# Antibody contacts on a bacterial YlxR domain-containing protein

This site on a bacterial YlxR domain-containing protein poses a mixed chemical problem. Arginines and lysines lie among tyrosines, acidic residues and exposed strand backbone, so a binder must cover nonpolar surface while compensating polar groups for the water they lose.

Target sequence: MAEVTNKSRPRHVPQRTCVACRRTTVKRDLVRIVRTPEGTVEIDASGKKSGRGAYLCRAQQCWQSALKKERLDYALKTKLTPAEKEALLQYAHSLPAQSEEG

Starting antibody Fv: VH: QVQLVQSGAEVKKPGSSVKVSCKASGGDFIFANIGWVRQAPGQGLEWVGSVIPYEDSSNYARKFQGRVTITADKSSNIAYMELTSLRFEDTAVYYCARLPPLDGPGAVDSDDEEEYVWGQGTTVTVSS VL: QSALTQPPSASGSPGQSVTISCTGTYNDGGRFDYVSWYQQHAGKVPKLMIFEVSTRPSGVPDRFSGSKSGNTASLTVSGLQAEDEADYYCSSADFFTLVVVFGGGTKLTVL

The predicted pose of the binder on its target:
């Protein structure tokens, strides 16, 4: 939630960085992938799941790059299973091929 | 409990080499950013270089490029810094440390706190 | 060419606030999102007090706070206590090259 400020103080909007392309933008423009406390890796659509989160652009190429280069493994501090990689790639197929940069 | 334990003090002659070890226990060595930072007597902190064991990648400060090699042995959780062609000005305490990650602000969030600890330091004295 | 400039010393009385600045050279703007602050008591190893500009590790009192504006990061120590007397170093990292630099350090004296 953005903090409401008076006229003499700027607003702070939390930003997140894509682990693949390093683009920094507002949290809602990225997808959170979480390593849960149980150790499974999954997409966190709500942005509220407990665990270690990492962020990717809504663009297929960022997901393919992060998985191929193990950037997501490093960010989440875990080795992704083949099943987890496949699930993430299936989700990525629903995204545009490239990010729409504003 | 995350701990970094370094090898003991060394006295070296100019022109020789030194290799300092840093044994990690606790925490997650493979995904750490292990940095080497030195401090000459009465002076400030100076970054020498870092290694990320998972990526098998090392980065060095420009002034040490060509004289330093930083490596990690993932099977033993030991990082090493080797400095060659030693000079009198290389006399310093050499620390290894778990540095904050270099992924950028907001690339990762976590409910767990990472421990960014420093080793006890290894005194390297270069004298004739 | 990257460098971080800190004042060589700072001082304050118990209970007051003190702010230590850390100014980077041009072309390092993005690096100021990666600013860390370290405290070092005489004869001791450094301790991380702040990372990512303003984040405190667990166990660091909330009277230590960090901020930035442009190419200048600041560490503020409020409610100054005798044990805060130490050397303080800022550190920054280059996002693209992964190179780290430290400032020259600030000796904080509690009067």
């Amino acid at each position: 939630m953005a903090e409401v400020t008076n006229k003499s103080r700027p607003r702070h909007v939390p930003q997140r960085t894509c682990v693949a392309c390093r683009r920094t933008t507002v949290k809602r423009d990225l997808v959170r992938i979480v390593r849960t406390p149980e150790g499974t890796v999954e997409i966190d659509a709500s942005g509220k799941k407990s665990g270690r989160g990492a962020y990717l652009c809504r663009a297929q190429q960022c997901w393919q790059s992060a998985l191929k280069k193990e950037r997501l493994d490093y960010a989440l501090k875990t080795k992704l299973t083949p099943a987890e990689k496949e699930a993430l790639l299936q989700y990525a197929h629903s995204l545009p091929a490239q990010s729409e940069e504003g | 409990q995350v701990q970094l334990v370094q090898s003991g003090a060394e006295v070296k002659k100019p022109g020789s080499s030194v290799k300092v070890s840093c044994k990690a226990s606790g925490g997650d060595f493979i995904f750490a950013n292990i940095g080497w930072v030195r401090q000459a007597p009465g002076q400030g902190l100076e970054w020498v270089g870092s290694v990320i064991p998972y990526e098998d990648s090392s980065n060095y400060a420009r002034k040490f490029q060509g004289r330093v090699t930083i490596t990690a042995d993932k099977s033993s959780n030991i990082a090493y810094m080797e400095l060659t062609s030693l000079r009198f000005e290389d006399t310093a305490v050499y620390y290894c440390a778990r540095l904050p990650p270099l992924d950028g602000p907001g690339a990762v969030d976590s409910d767990d706190e990472e421990e960014y600890v420093w080793g006890q330091g290894t005194t390297v004295t270069v004298s004739s | 060419q990257s460098a971080l400039t800190q004042p060589p010393s700072a001082s304050g009385s118990p209970g007051q606030s003190v702010t230590i600045s850390c100014t980077g050279t041009y072309n390092d703007g993005g690096r100021f999102d990666y600013v860390s602050w370290y405290q070092q008591h005489a004869g001791k190893v450094p301790k991380l007090m702040i990372f990512e500009v303003s984040t405190r590790p667990s166990g660091v009192p909330d009277r230590f706070s960090g901020s930035k504006s442009g190419n200048t990061a600041s560490l503020t120590v409020s409610g100054l206590q005798a044990e805060d007397e130490a050397d303080y170093y800022c550190s920054s990292a280059d996002f693209f090259t992964l190179v780290v630099v430290f400032g020259g350090g600030t000796k904080l004296t509690v009067l």

Residues are numbered sequentially along each chain, not by an antibody scheme. All structures and binding outcomes are computed, and none has been tested experimentally.

## CDR-H1 and the target helix

The first variant carries heavy-chain I30R, replacing a CDR-H1 isoleucine that has no stable target contact. When I30R enters the binder, predicted affinity rises, and the variant becomes the working design. The arginine also lacks a stable contact, but heavy-chain F31, Y54 and L102 gain contacts with target D73, K79 and Y74, respectively, while heavy-chain E114 loses its salt bridge to target K77. The benefit is probably indirect.

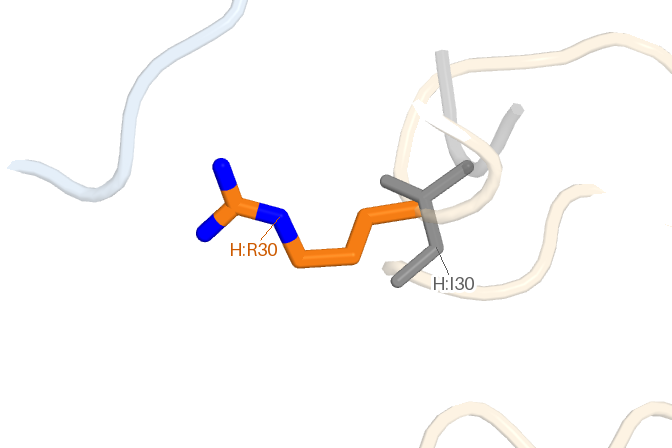
Heavy-chain I30R, with the old side chain gray and the new one orange; target residues, otherwise blue, are too distant to appear. Only one of the repeated predictions is pictured each time, with dashes for its possible hydrogen bonds; the discussion ignores those that don't recur across predictions.

Heavy-chain F31Y, E55F and G104L come next. F31 lies against target D73, Y74, K77 and T78, whereas E55 only grazes the helix and G104 target R22. Here the substitutions raise predicted binding, and all three are kept. Y31 holds target Y74 and K77, F55 meets target E70 and Y74, and L104 covers target Y74 and A75. Fuller burial of that tyrosine may explain the joint gain.

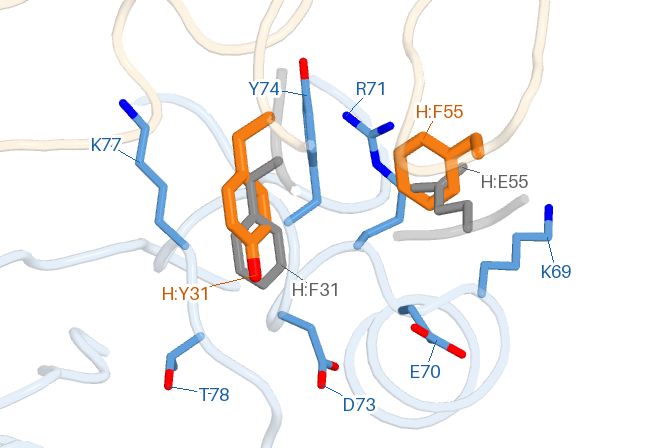
Heavy-chain F31Y and E55F beside target E70, R71, D73, Y74 and K77.

Heavy-chain Y31V and S110T change residues resting on target Y74 and K77, and on target R52, respectively. In this variant, modelled recognition is far poorer. The antibody shifts, V31 keeps only target K77, and T110 scarcely reaches target R52. Either β-branched replacement may fit badly.

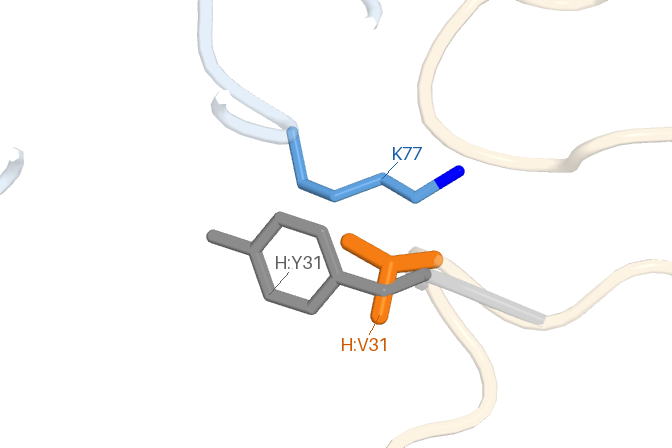
Heavy-chain Y31V near target K77, with the old binder laid onto the new pose.

## The target strands and the adjoining helix

Heavy-chain V108D and S110D alter two CDR-H3 residues that touch target R52, with V108 also reaching target A75. With both aspartates in the binder, predicted affinity falls sharply. No reliable pose emerges, so new contacts cannot be assigned. Losing valine's nonpolar surface and crowding acids around heavy-chain D109 may outweigh any attraction to the arginine.

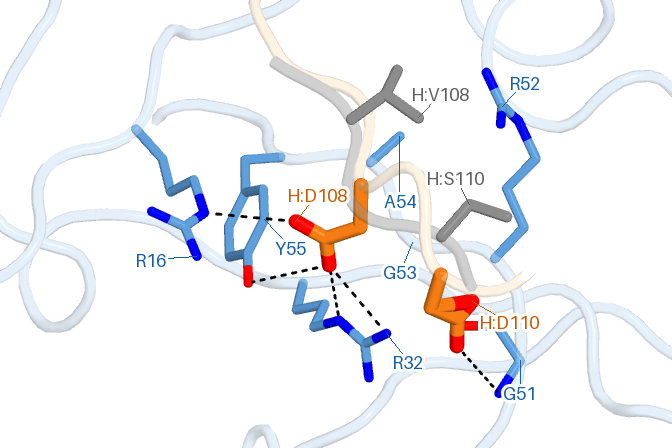
Heavy-chain V108D and S110D with target R32, R52, G53 and Y55.

Heavy-chain Y54N and A107M follow. Y54 hydrogen-bonds to target E70 and K79 and leans on target Y74; A107 sits against target T17 and V19 and pairs with the backbone of target Y55. Here the pair greatly lowers predicted binding. N54 only brushes target K79, M107 keeps its packing but loses the backbone bond, and heavy-chain D103 loses its salt bridge to target R71. Both the missing ring and the added bulk could contribute.

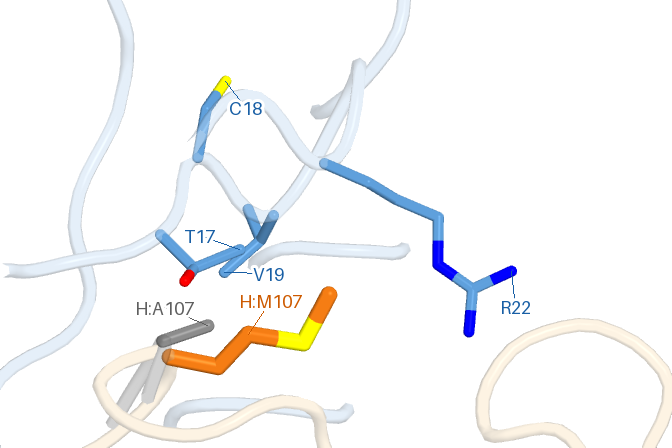
Heavy-chain A107M with target T17, C18, V19 and R22.

Heavy-chain Y54F and P105L replace that same tyrosine and a proline whose backbone bonds to target R22. In this variant, modelled recognition is better, and both substitutions join the working design. F54 lies across target E70, D73 and Y74, L105 skims target T17, and light-chain F95 gains a backbone hydrogen bond to target R22. The ring at heavy-chain position 54 seems to matter more than its hydroxyl, though removing proline may also help the loop settle.

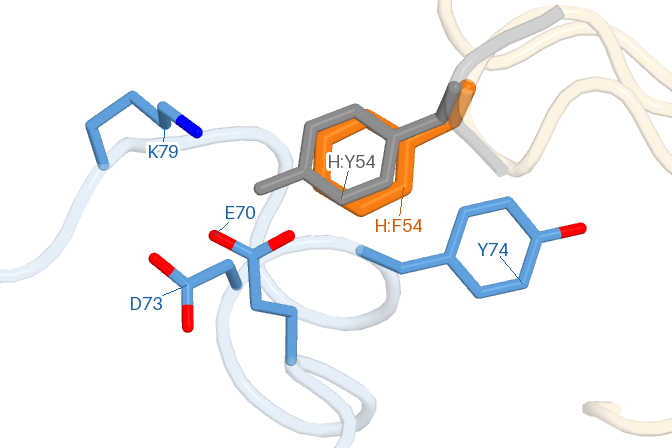
Heavy-chain Y54F with target E70, D73, Y74 and K79.

Heavy-chain A107I changes the alanine contacting target T17, V19 and Y55, while light-chain L98F changes a CDR-L3 leucine against target R22. When both are introduced, predicted affinity falls. Each retains its packing partners, but I107 loses the backbone bond to target Y55. Methionine does likewise, suggesting that bulk here hinders backbone pairing.

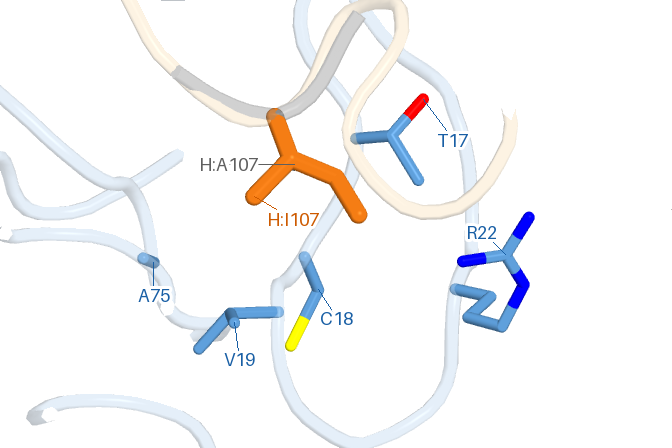
Heavy-chain A107I with target T17, V19, R22 and A75.

Heavy-chain Y31V and L105S replace the tyrosine on target Y74 and K77 and the leucine near target T17. Here they lower predicted binding. V31 retains both partners this time, and S105 remains marginal. The contacts do not clearly explain the decline, although valine offers less surface than a ring.

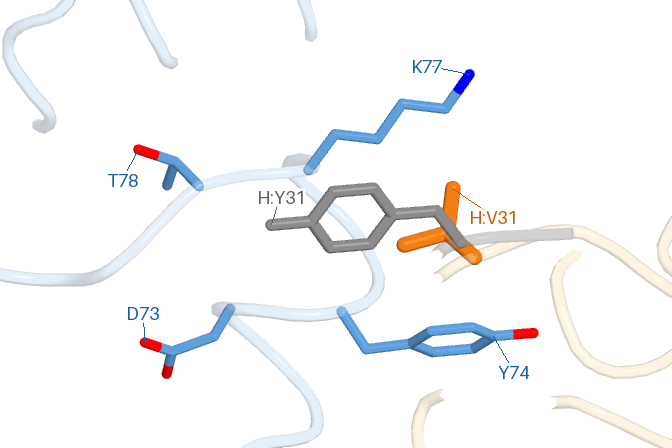
Heavy-chain Y31V with target D73, Y74, K77 and T78.

## CDR-L3 and CDR-H3

Light-chain F96L changes a residue in glancing contact with target R22. In this variant, modelled recognition is essentially intact, and the working design stays unchanged. L96 makes no persistent contact, so the ring probably contributes little.

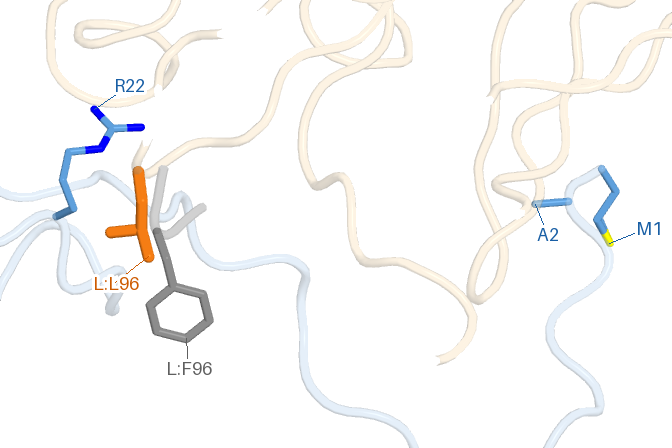
Light-chain F96L with target M1, A2 and R22.

Heavy-chain L99G removes a side chain near the start of CDR-H3 that has no lasting target contact. With glycine there, predicted affinity falls. G99 gains no contact, but the pose moves: heavy-chain F55 and D103 lose their interactions with target R71, and heavy-chain L104 leaves target Y74. The leucine probably supports the loop's shape.

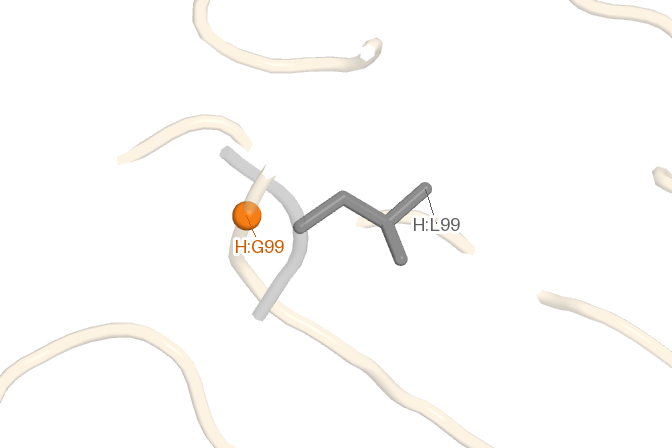
Heavy-chain L99G, with no target residue near enough to draw.

Heavy-chain D109L replaces an aspartate that forms a salt bridge with target R32 and hydrogen bonds with target G53 and Y55. Here the substitution lowers predicted binding. L109 keeps the backbone pairing with target G53 and meets target R16, but this packing apparently cannot repay the lost carboxylate interactions.

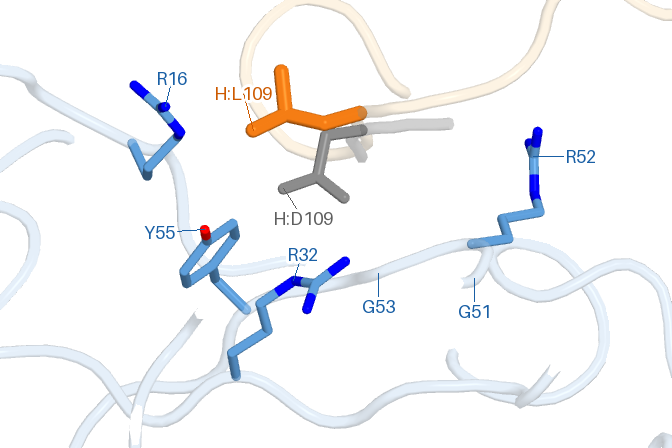
Heavy-chain D109L with target R16, R32, G53 and Y55.

## CDR-H2 and the middle of CDR-H3

Heavy-chain F54Y and D103G alter the ring on target E70, D73 and Y74 and the aspartate that pairs with target R71 and touches target Y74. In this variant, modelled recognition is far poorer. Y54 keeps the ring contacts and hydrogen-bonds to target E70, while G103 makes only a backbone bond to target R22. Because tyrosine serves in earlier working designs, losing the aspartate is the likelier main cause, though it is not tested alone.

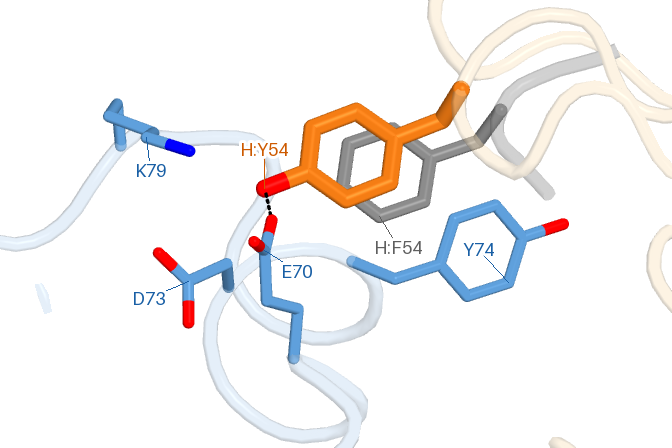
Heavy-chain F54Y with target E70, D73, Y74 and K79.

Heavy-chain G106N replaces a glycine paired with the backbone of target T17. When asparagine goes in, predicted affinity roughly holds, and the working design keeps glycine. N106 preserves the bond, which plausibly explains the tolerance.

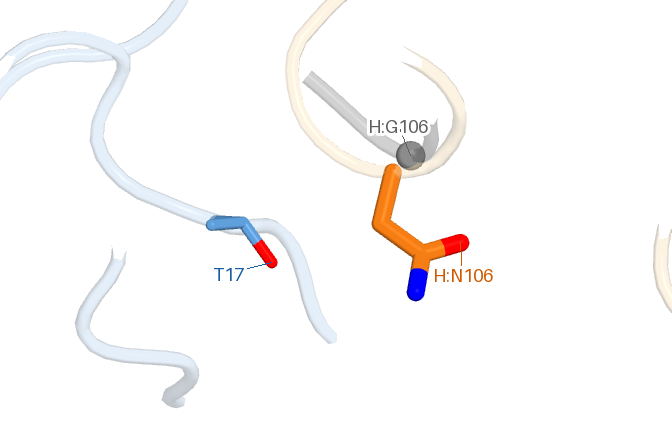
Heavy-chain G106N beside target T17.

Heavy-chain F54R, F55N and L105N replace two rings that together cover target E70, R71, D73 and Y74, plus the leucine near target T17. Here the substitutions greatly lower predicted binding. The antibody cannot be placed with confidence, so loss of aromatic packing on the helix is only a likely explanation.

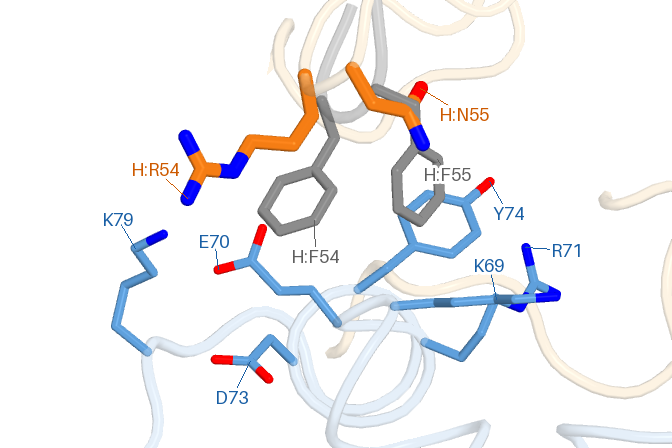
Heavy-chain F54R and F55N near target E70, R71, D73 and Y74, with the variant laid onto the earlier design's pose.

## The whole interface

The best design carries heavy-chain I30R, F31Y, Y54F, E55F, G104L and P105L. Its interface is confidently modelled, and its predicted binding is far better than that of the starting antibody.

Final sequence: VH: QVQLVQSGAEVKKPGSSVKVSCKASGGDFRYANIGWVRQAPGQGLEWVGSVIPFFDSSNYARKFQGRVTITADKSSNIAYMELTSLRFEDTAVYYCARLPPLDLLGAVDSDDEEEYVWGQGTTVTVSS VL: QSALTQPPSASGSPGQSVTISCTGTYNDGGRFDYVSWYQQHAGKVPKLMIFEVSTRPSGVPDRFSGSKSGNTASLTVSGLQAEDEADYYCSSADFFTLVVVFGGGTKLTVL

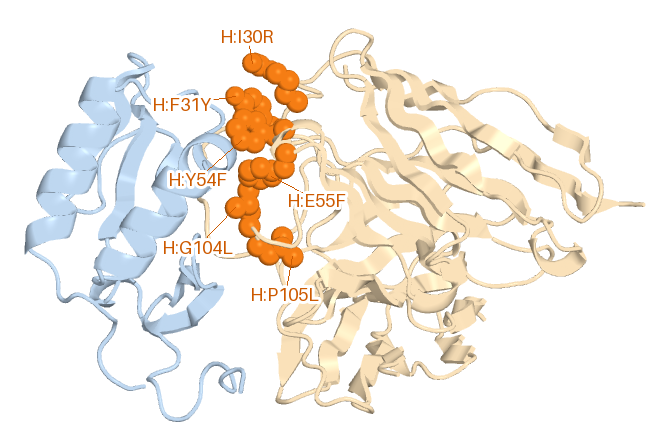
The final complex, with the target pale blue, the binder pale orange and side chains that differ from the start as orange spheres.

The predictions favor enclosing target Y74 with aromatic rings at heavy-chain positions 31, 54 and 55, supported by heavy-chain I52 and L104, although much of this evidence comes from combined substitutions. They favor aspartates at heavy-chain 103 and 109, facing target R71 and R32. Along the strands, they favor a small alanine at heavy-chain 107 for backbone pairing and a nonpolar valine at 108, with heavy-chain L99 probably bracing the loop. Heavy-chain 106 tolerates asparagine, and light-chain 96 leucine. They disfavor stripping rings from the helix contact, enlarging heavy-chain 107, removing the paired aspartates, or adding acids at both heavy-chain 108 and 110, even with a target arginine nearby.